The surface that this minibinder covers on dihydrofolate reductase from Turicibacter is built from helices and their neighboring loops, where aromatic and aliphatic side chains lie among positively charged ones.

The target sequence is: MISLIVAFDRHQLIGSKNRLPWHYKEDLAYFKQTTMGHDILMGRQTFESILSYQNKPLPNRHHYVLTTTTNYDYEEVTVLANWKTIIQNYPKEKELFIIGGRSVYEQILPYADRLYITHIDQVFEGDTYFPTIDWNEWVCMKEYLSGELRFAVYERMS

The 64-residue binder starts as: MEDLEEELEELVEDNEEKREAAERFLERLEEGDIGSAFFIAFWNFEEDDEIYGAAEELIEEYAR

Folding the sequences together gives this model.
């Protein structure tokens, strides 16, 4: 199972100058709960942001980090030069979460089975957007509304 | 502001990991990076209501 997890505003904004323009506790709690005990895959910049905040990888998750130029000495981190092999061979009974950034989302979105989207009912200023989604390909399986946030899970139509 | 920063520092003084996280948290707030500060507070303090509450008050003060 290949899943993307992301929060974005009304215009699908996901960042501004490598930062989030918002801070919603409920969205971080949703991310933590949803990905706990699962493998996560990300680009180098996303991983280095996590390290800059935490001084270590996130707990209870194995990290696949896409890079050709850097290595990391953590037991819970595996460096990959590309994403194709892991995506094509990932066990069907397990769930891999793609957590960003833009380039990683864009490359892997065509292969995703599930989207976990936090829709933020606001408009923020920023410079980085989630790739275009062809909504004809996706069915909303469940959603939960809380304040400005709508937590939706979409599955790809076969 | 200084009172809120001192309160946070006192709450974490006996835990090396939380002291280091608080230092990074305050640095991000001083840089105006509210989102990063919030991330640090959530992942390092959310299990302790008193510490997390102090961090949230600081975030609100810097966002004012």
């Amino acid at each position: 199972m290949i899943s993307l997890i992301v929060a974005f505003d009304r215009h699908q904004l996901i960042g501004s100058k490598n930062r989030l323009p918002w801070h919603y506790k409920e969205d971080l709690a949703y991310f933590k709960q949803t990905t706990m005990g699962h493998d996560i895959l990300m680009g180098r910049q996303t991983f280095e942001s996590i390290l800059s905040y935490q001084n270590k990888p996130l707990p209870n998750r194995h990290h696949y980090v896409l890079t050709t130029t850097t290595n990391y000495d953590y037991e819970e981190v595996t460096v990959l030069a590309n994403w194709k092999t892991i995506i094509q061979n990932y066990p069907k009974e397990k769930e891999l979460f793609i957590i960003g950034g833009r380039s990683v989302y864009e490359q892997i979105l065509p292969y995703a089975d599930r989207l976990y989207i936090t829709h933020i009912d606001q408009v923020f200023e920023g410079d980085t957007y989630f790739p275009t989604i062809d909504w004809n390909e996706w069915v909303c399986m469940k959603e939960y509304l809380s304040g400005e946030l709508r937590f939706a899970v979409y599955e790809r139509m076969s | 502001m200084e009172d809120l920063e001192e309160e946070l520092e006192e709450l974490v003084e006996d835990n090396e990991e939380k002291r280091e996280a608080a230092e990074r948290f305050l640095e991000r707030l001083e840089e105006g990076d509210i989102g990063s500060a919030f991330f640090i507070a959530f992942w390092n303090f959310e299990e302790d209501d008193e510490i997390y509450g102090a961090a949230e008050e600081l975030i609100e003060e810097y966002a004012r």

Every structure and every change in binding described here comes from a model's prediction, and none is measured. Each design makes one substitution in the template, meaning the best binder so far, which at first is the starting sequence. Substitutions always refer to binder residues.

Would F38Q be predicted to tighten or loosen the grip on the target? Neither, likely, so the template stays. In the binder's third helix, F38 lies against target H23, Y24, K25 and L28. Glutamine keeps only H23 and K25. Binder F42 also loses touch with target K25, while binder E56 gains a salt bridge to that lysine, which may offset the lost packing.

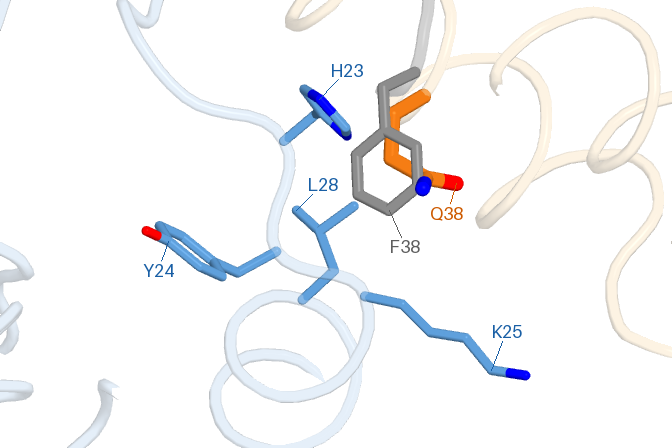
F38Q is shown near target H23, Y24, K25 and L28, with the old side chain in gray, the new one in orange and the target's residues in blue. The close-ups each come from a single predicted structure, whose polar contacts are dashed; only those that persist from model to model count as bonds in the text.

Is the N44M variant worth synthesizing for tighter binding? Probably not, as predicted binding looks unchanged. N44, in the third helix, hydrogen-bonds to target Q54, whereas methionine only grazes target Q54 and K56. The bond seems to add little, perhaps because water serves these polar groups about as well.

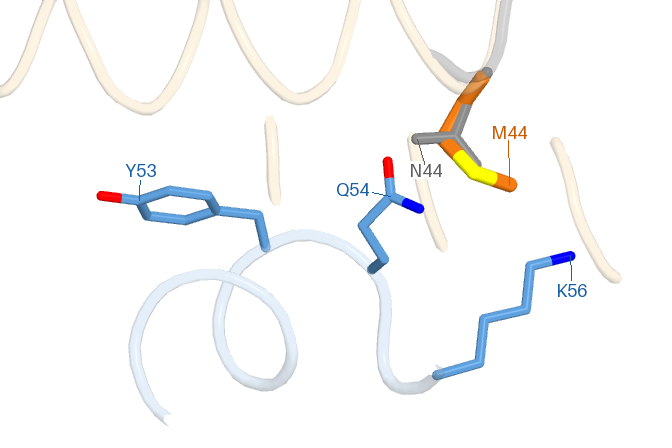
N44M is shown with target Y53, Q54 and K56.

Is the E46I variant expected to bind more tightly than the template? No, about as tightly. E46 sits in a binder loop and forms a salt bridge with target K32. Isoleucine gives that up and scarcely reaches target K25 and K32, so this charge pair appears dispensable.

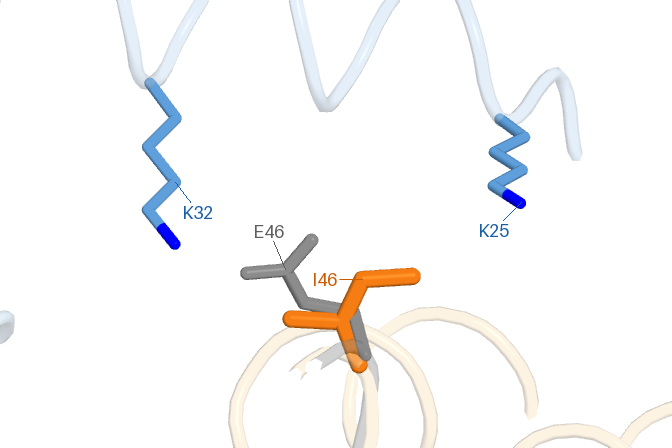
E46I is shown beside target K25 and K32.

Would R24Q tighten or loosen the modelled grip? Loosen it. From the second helix, R24 hydrogen-bonds to the backbone of target Y53 and rests against target N55. With glutamine, the model cannot place the binder reliably. The shorter, neutral side chain may be unable to stand in for arginine, though no dependable structure confirms this.

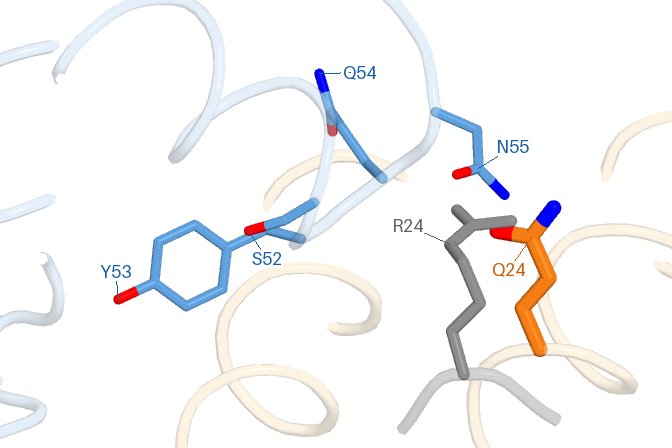
R24Q is shown with target S52, Y53, Q54 and N55.

If tighter binding is the goal, is D33P worth making? No, it is predicted to bind worse. D33, in the loop before the third helix, lies against target R19 and forms a salt bridge with it. Proline still touches R19 but has no charge to pair with it, and binder I34 loses its contact with target H23. Both the missing charge and a stiffer loop could contribute.

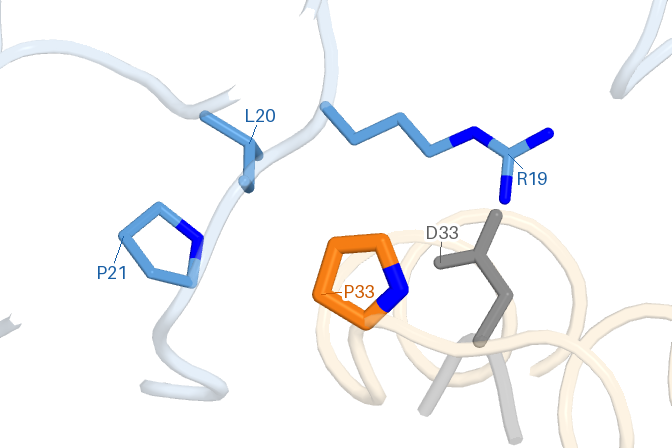
D33P is shown near target R19, L20 and P21.

Does the W43A variant bind more tightly than the template in the model? No, less tightly. W43 extends from the third helix to target F31, K32, Q54, L58, P59 and R61, and the alanine design has no trustworthy bound arrangement. A methyl group cannot cover what tryptophan's broad ring covers, so the substitution probably removes a hydrophobic anchor.

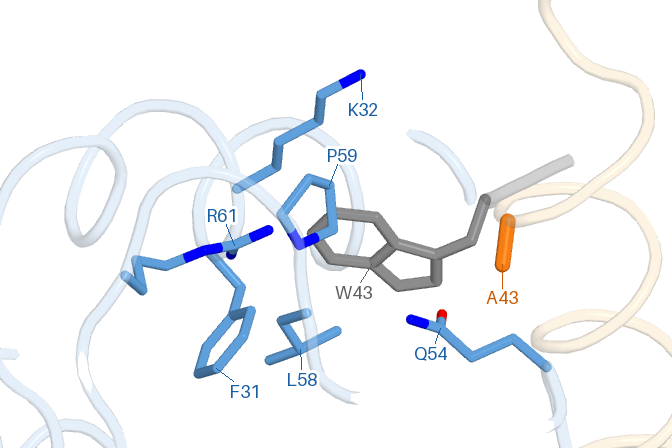
W43A is shown among target F31, K32, Q54, L58, P59 and R61.

Is Y52H expected to tighten or loosen the grip? Loosen it. Binder Y52, in the fourth helix, lies along target K25, while histidine hardly meets it. The larger tyrosine ring is plausibly a better shelf for the hydrocarbon stem of a lysine.

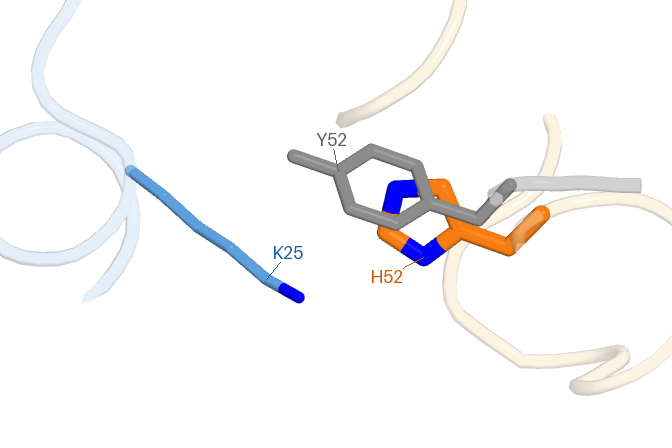
Y52H is shown beside target K25.

Is E46K worth synthesizing for a tighter binder? No, its predicted binding is far worse. The loop glutamate that pairs with target K32 becomes positive, and the model finds no convincing way to dock the binder. Since isoleucine is tolerated here, the lost salt bridge is an unlikely explanation by itself. Repulsion from target K32, and perhaps K25, fits both results.

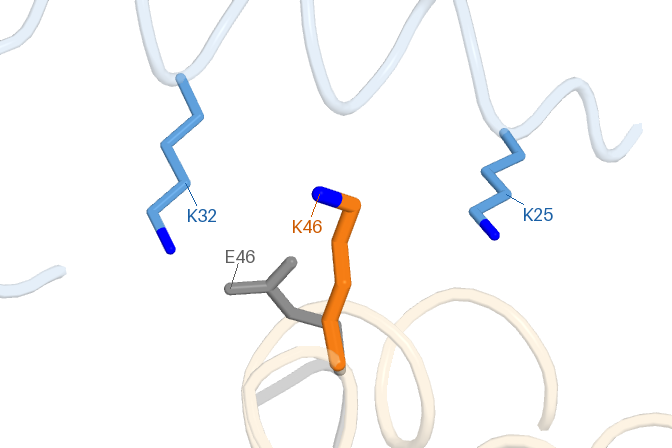
E46K is shown with target K25 and K32.

Is the F38S variant predicted to bind more tightly than the template? Yes, more tightly, and it becomes the template. Of the phenylalanine's partners, target H23, Y24, K25 and L28, serine retains only H23. Binder F42 leaves target K25, and binder E56 forms a salt bridge with it. The same exchange occurs with F38Q without a gain, so the bridge cannot be the whole reason. A small side chain may let the helix settle more comfortably.

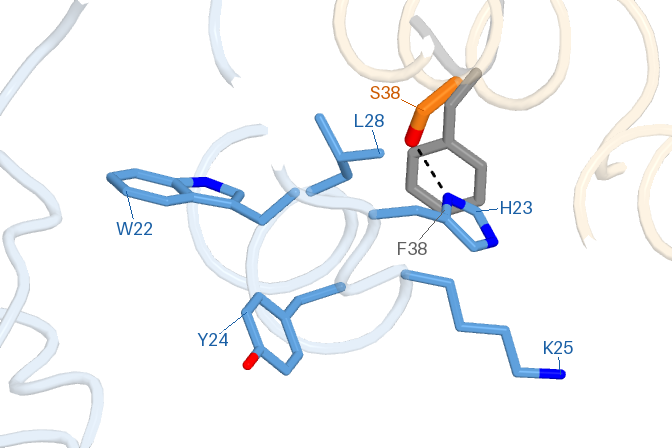
F38S is shown near target W22, H23, Y24, K25 and L28.

Would I40V tighten or loosen the computed grip? Loosen it. I40, in the third helix, rests on target Y53, and valine does too, so the contacts reveal no clear cause. Being one carbon smaller, valine may fit the ring less snugly.

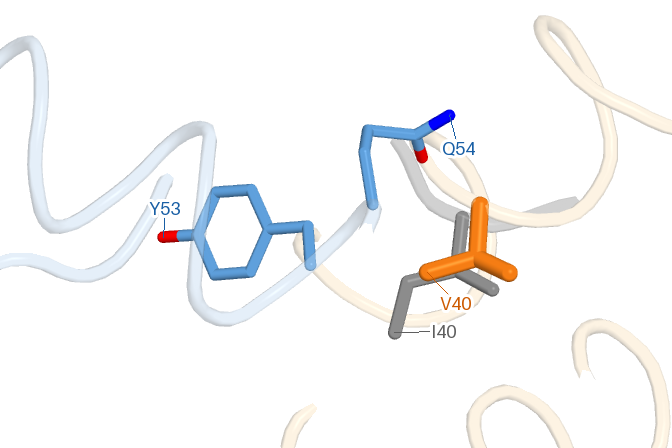
I40V is shown with target Y53 and Q54.

Does I59V merit synthesis as a route to tighter binding? Probably not, since modelled binding is about the same. I59, in the fourth helix, touches target H23, and valine preserves that contact. The trimming that is costly at binder position 40 is tolerated here, suggesting a less exacting fit.

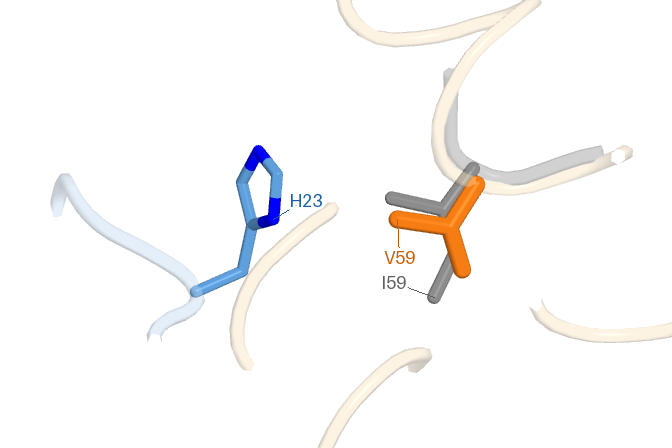
I59V is shown beside target H23.

Is the F39H variant expected to bind more tightly than the template? No, less tightly. In the template's third helix, F39 sits against target Y53, Q54 and L58. Histidine keeps Y53 but trades the others for target L20 and L28. Binder R24 loses its packing on target Y53, Q54 and N55. New hydrogen bonds run from binder R24 and N44 to the backbone of target S52 and Y53, respectively, and binder E56 settles against target K25. These evidently fail to compensate, perhaps because a polar ring suits this largely hydrophobic spot poorly.

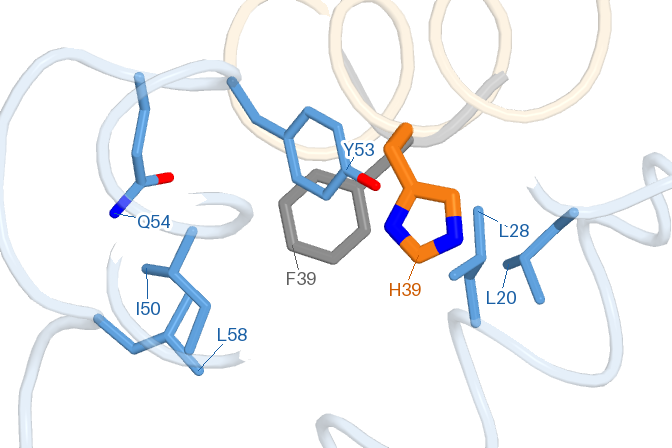
F39H is shown among target L20, L28, I50, Y53, Q54 and L58.

Would F42L be predicted to tighten or loosen the hold? Loosen it. F42, in the third helix, spans target L28, A29 and K32, and leucine misses K32. Binder S36 loses its hydrogen bond to target Y53 and binder S38 leaves target H23, although binder E56 gains packing on target K25. The aromatic ring's reach may help keep the whole helix seated.

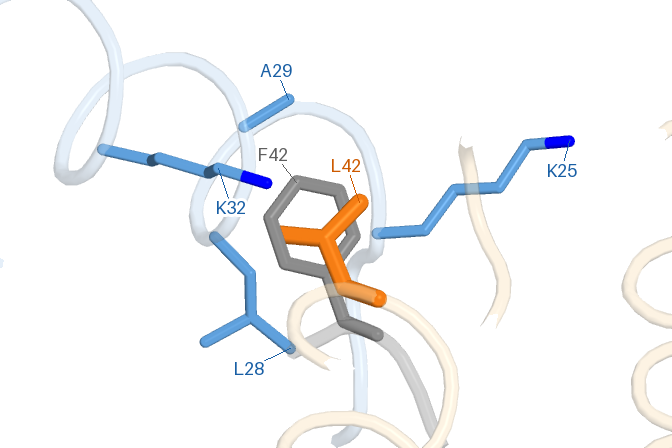
F42L is shown with target K25, L28, A29 and K32.

Is R24E worth making for tighter binding? No, the prediction is that it binds worse. In this template, R24 lies against target Y53, Q54 and N55 as well as bonding to the Y53 backbone. Glutamate cannot donate that hydrogen bond and only brushes target S52. Binder F39 also loses target Q54 and L58, and binder W43 loses Q54, which suggests that the arginine steadies the surrounding interface.

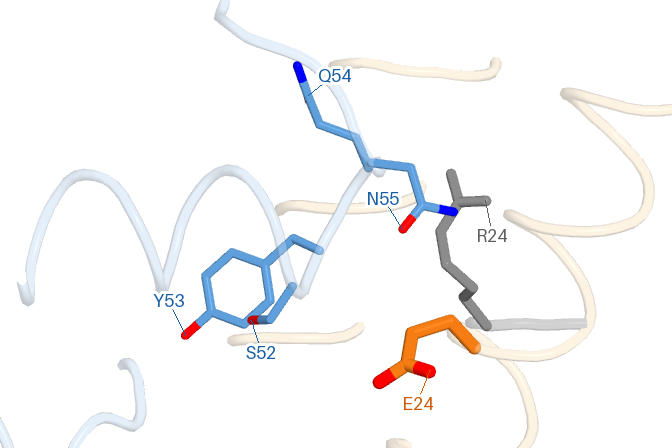
R24E is shown near target S52, Y53, Q54 and N55.

Does the I34L variant bind more tightly than the template in the model? Yes, more tightly, so I34L joins F38S in the template. At the start of the third helix, both side chains rest on target H23, and the new design adds packing between binder E56 and target K25. That addition also appears in designs that fare worse, so the contacts do not settle the cause. Leucine's different branching may suit the helix or the histidine better.

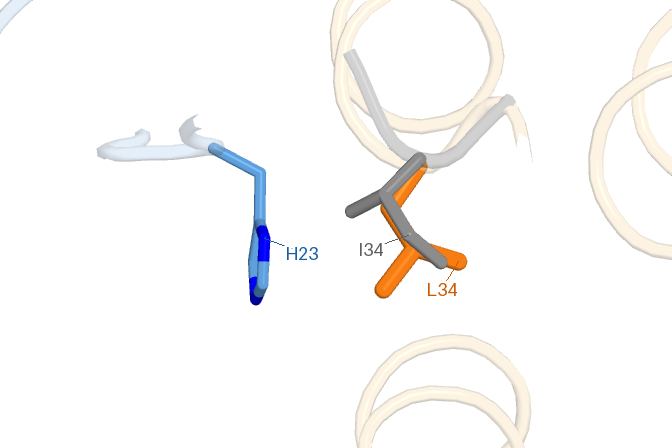
I34L is shown beside target H23.

Is D33I expected to tighten or loosen the grip? Loosen it greatly. Isoleucine still touches target R19 from the binder loop, but the aspartate's salt bridge is gone. Proline loses the same bridge, so both designs point to a need for negative charge here. The contacts do not explain why isoleucine is so damaging.

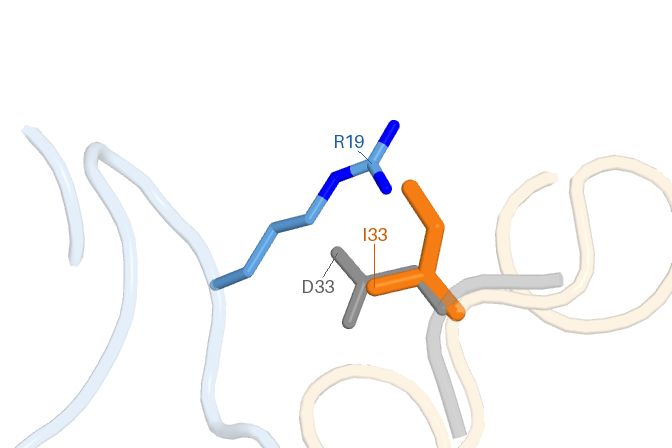
D33I is shown with target R19.

Is R24L worth synthesizing in pursuit of tighter binding? No, computed binding is far worse. Leucine keeps a contact with target Y53 but loses the arginine's backbone hydrogen bond and its reach to target Q54 and N55. Binder F39 parts from target Q54 and L58, and binder N44 no longer bonds to Q54. With glutamine and glutamate also faring worse, the position seems to need arginine's combination of length and hydrogen-bond donors.

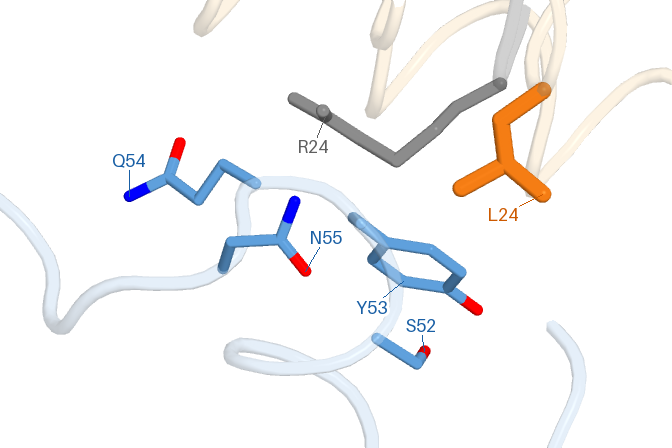
R24L is shown with target S52, Y53, Q54 and N55.

Is the S36Y variant predicted to bind more tightly than the template? No, much less tightly. S36, in the third helix, nestles against target Y53 and hydrogen-bonds to it. Tyrosine loses the bond, still touches Y53 and extends to target N18 and R19. Despite that wider reach, its bulk probably crowds a place where the proteins approach closely.

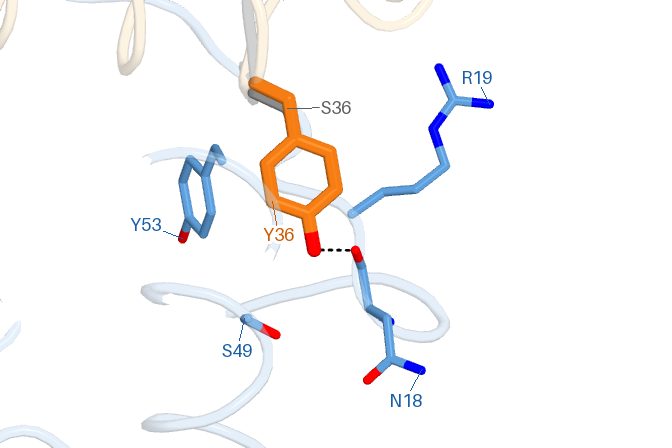
S36Y is shown among target N18, R19, S49 and Y53.

Would S36A tighten or loosen the modelled grip? Tighten it, and this design becomes the template. Alanine stays against target Y53 without serine's hydrogen bond. That bond is therefore dispensable, which supports bulk as the trouble with tyrosine. A methyl group plausibly suits the aromatic neighbor, and alanine also favors a helix more than serine does.

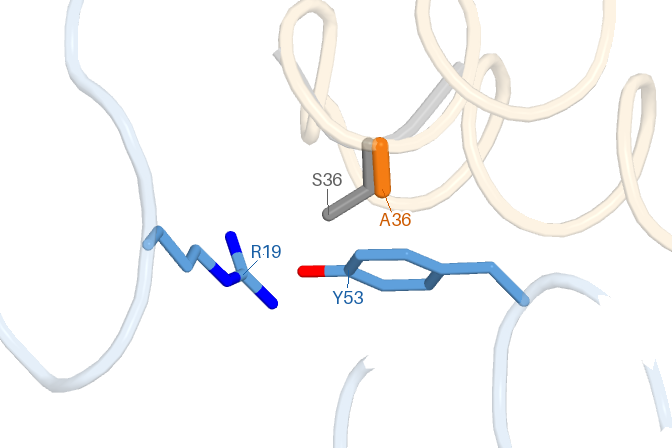
S36A is shown near target R19 and Y53.

The best design overall carries I34L, S36A and F38S. It is predicted to bind far better than the starting binder, with a confidently modelled interface.

Its sequence is: MEDLEEELEELVEDNEEKREAAERFLERLEEGDLGAASFIAFWNFEEDDEIYGAAEELIEEYAR

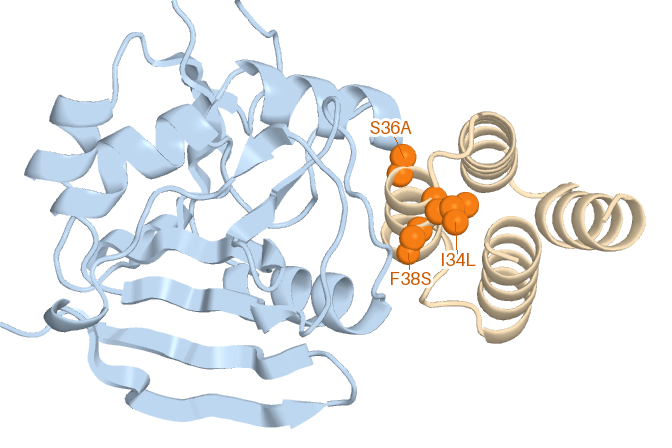
The whole final complex is shown with the target in pale blue, the binder in pale orange and the side chains that differ from the start as orange spheres.

The predictions favor a binder whose third helix presents large hydrophobic side chains: W43 against the patch around target F31, L58 and P59, F42 across target L28, A29 and K32, and F39 and I40 against target Y53. On the same helix, they favor small residues at 36 and 38, namely alanine by target Y53 and serine by target H23, along with leucine at 34.

Around this core, they favor binder R24 for bonding to the backbone of target Y53, binder D33 for pairing with target R19, and binder Y52 for supporting target K25. The final model also has binder E56 pairing with target K25, and binder R28 bonding to target S52 and resting on Y53, though neither is tested by substitution. Binder positions 44, 46 and 59 accept methionine, isoleucine and valine, respectively, with little predicted change.

The changes to avoid, by these predictions, are shrinking binder residues 39, 40, 42, 43 or 52, replacing R24, removing the charge at 33, adding bulk at 36, and placing a positive charge at 46, where the target already presents lysine.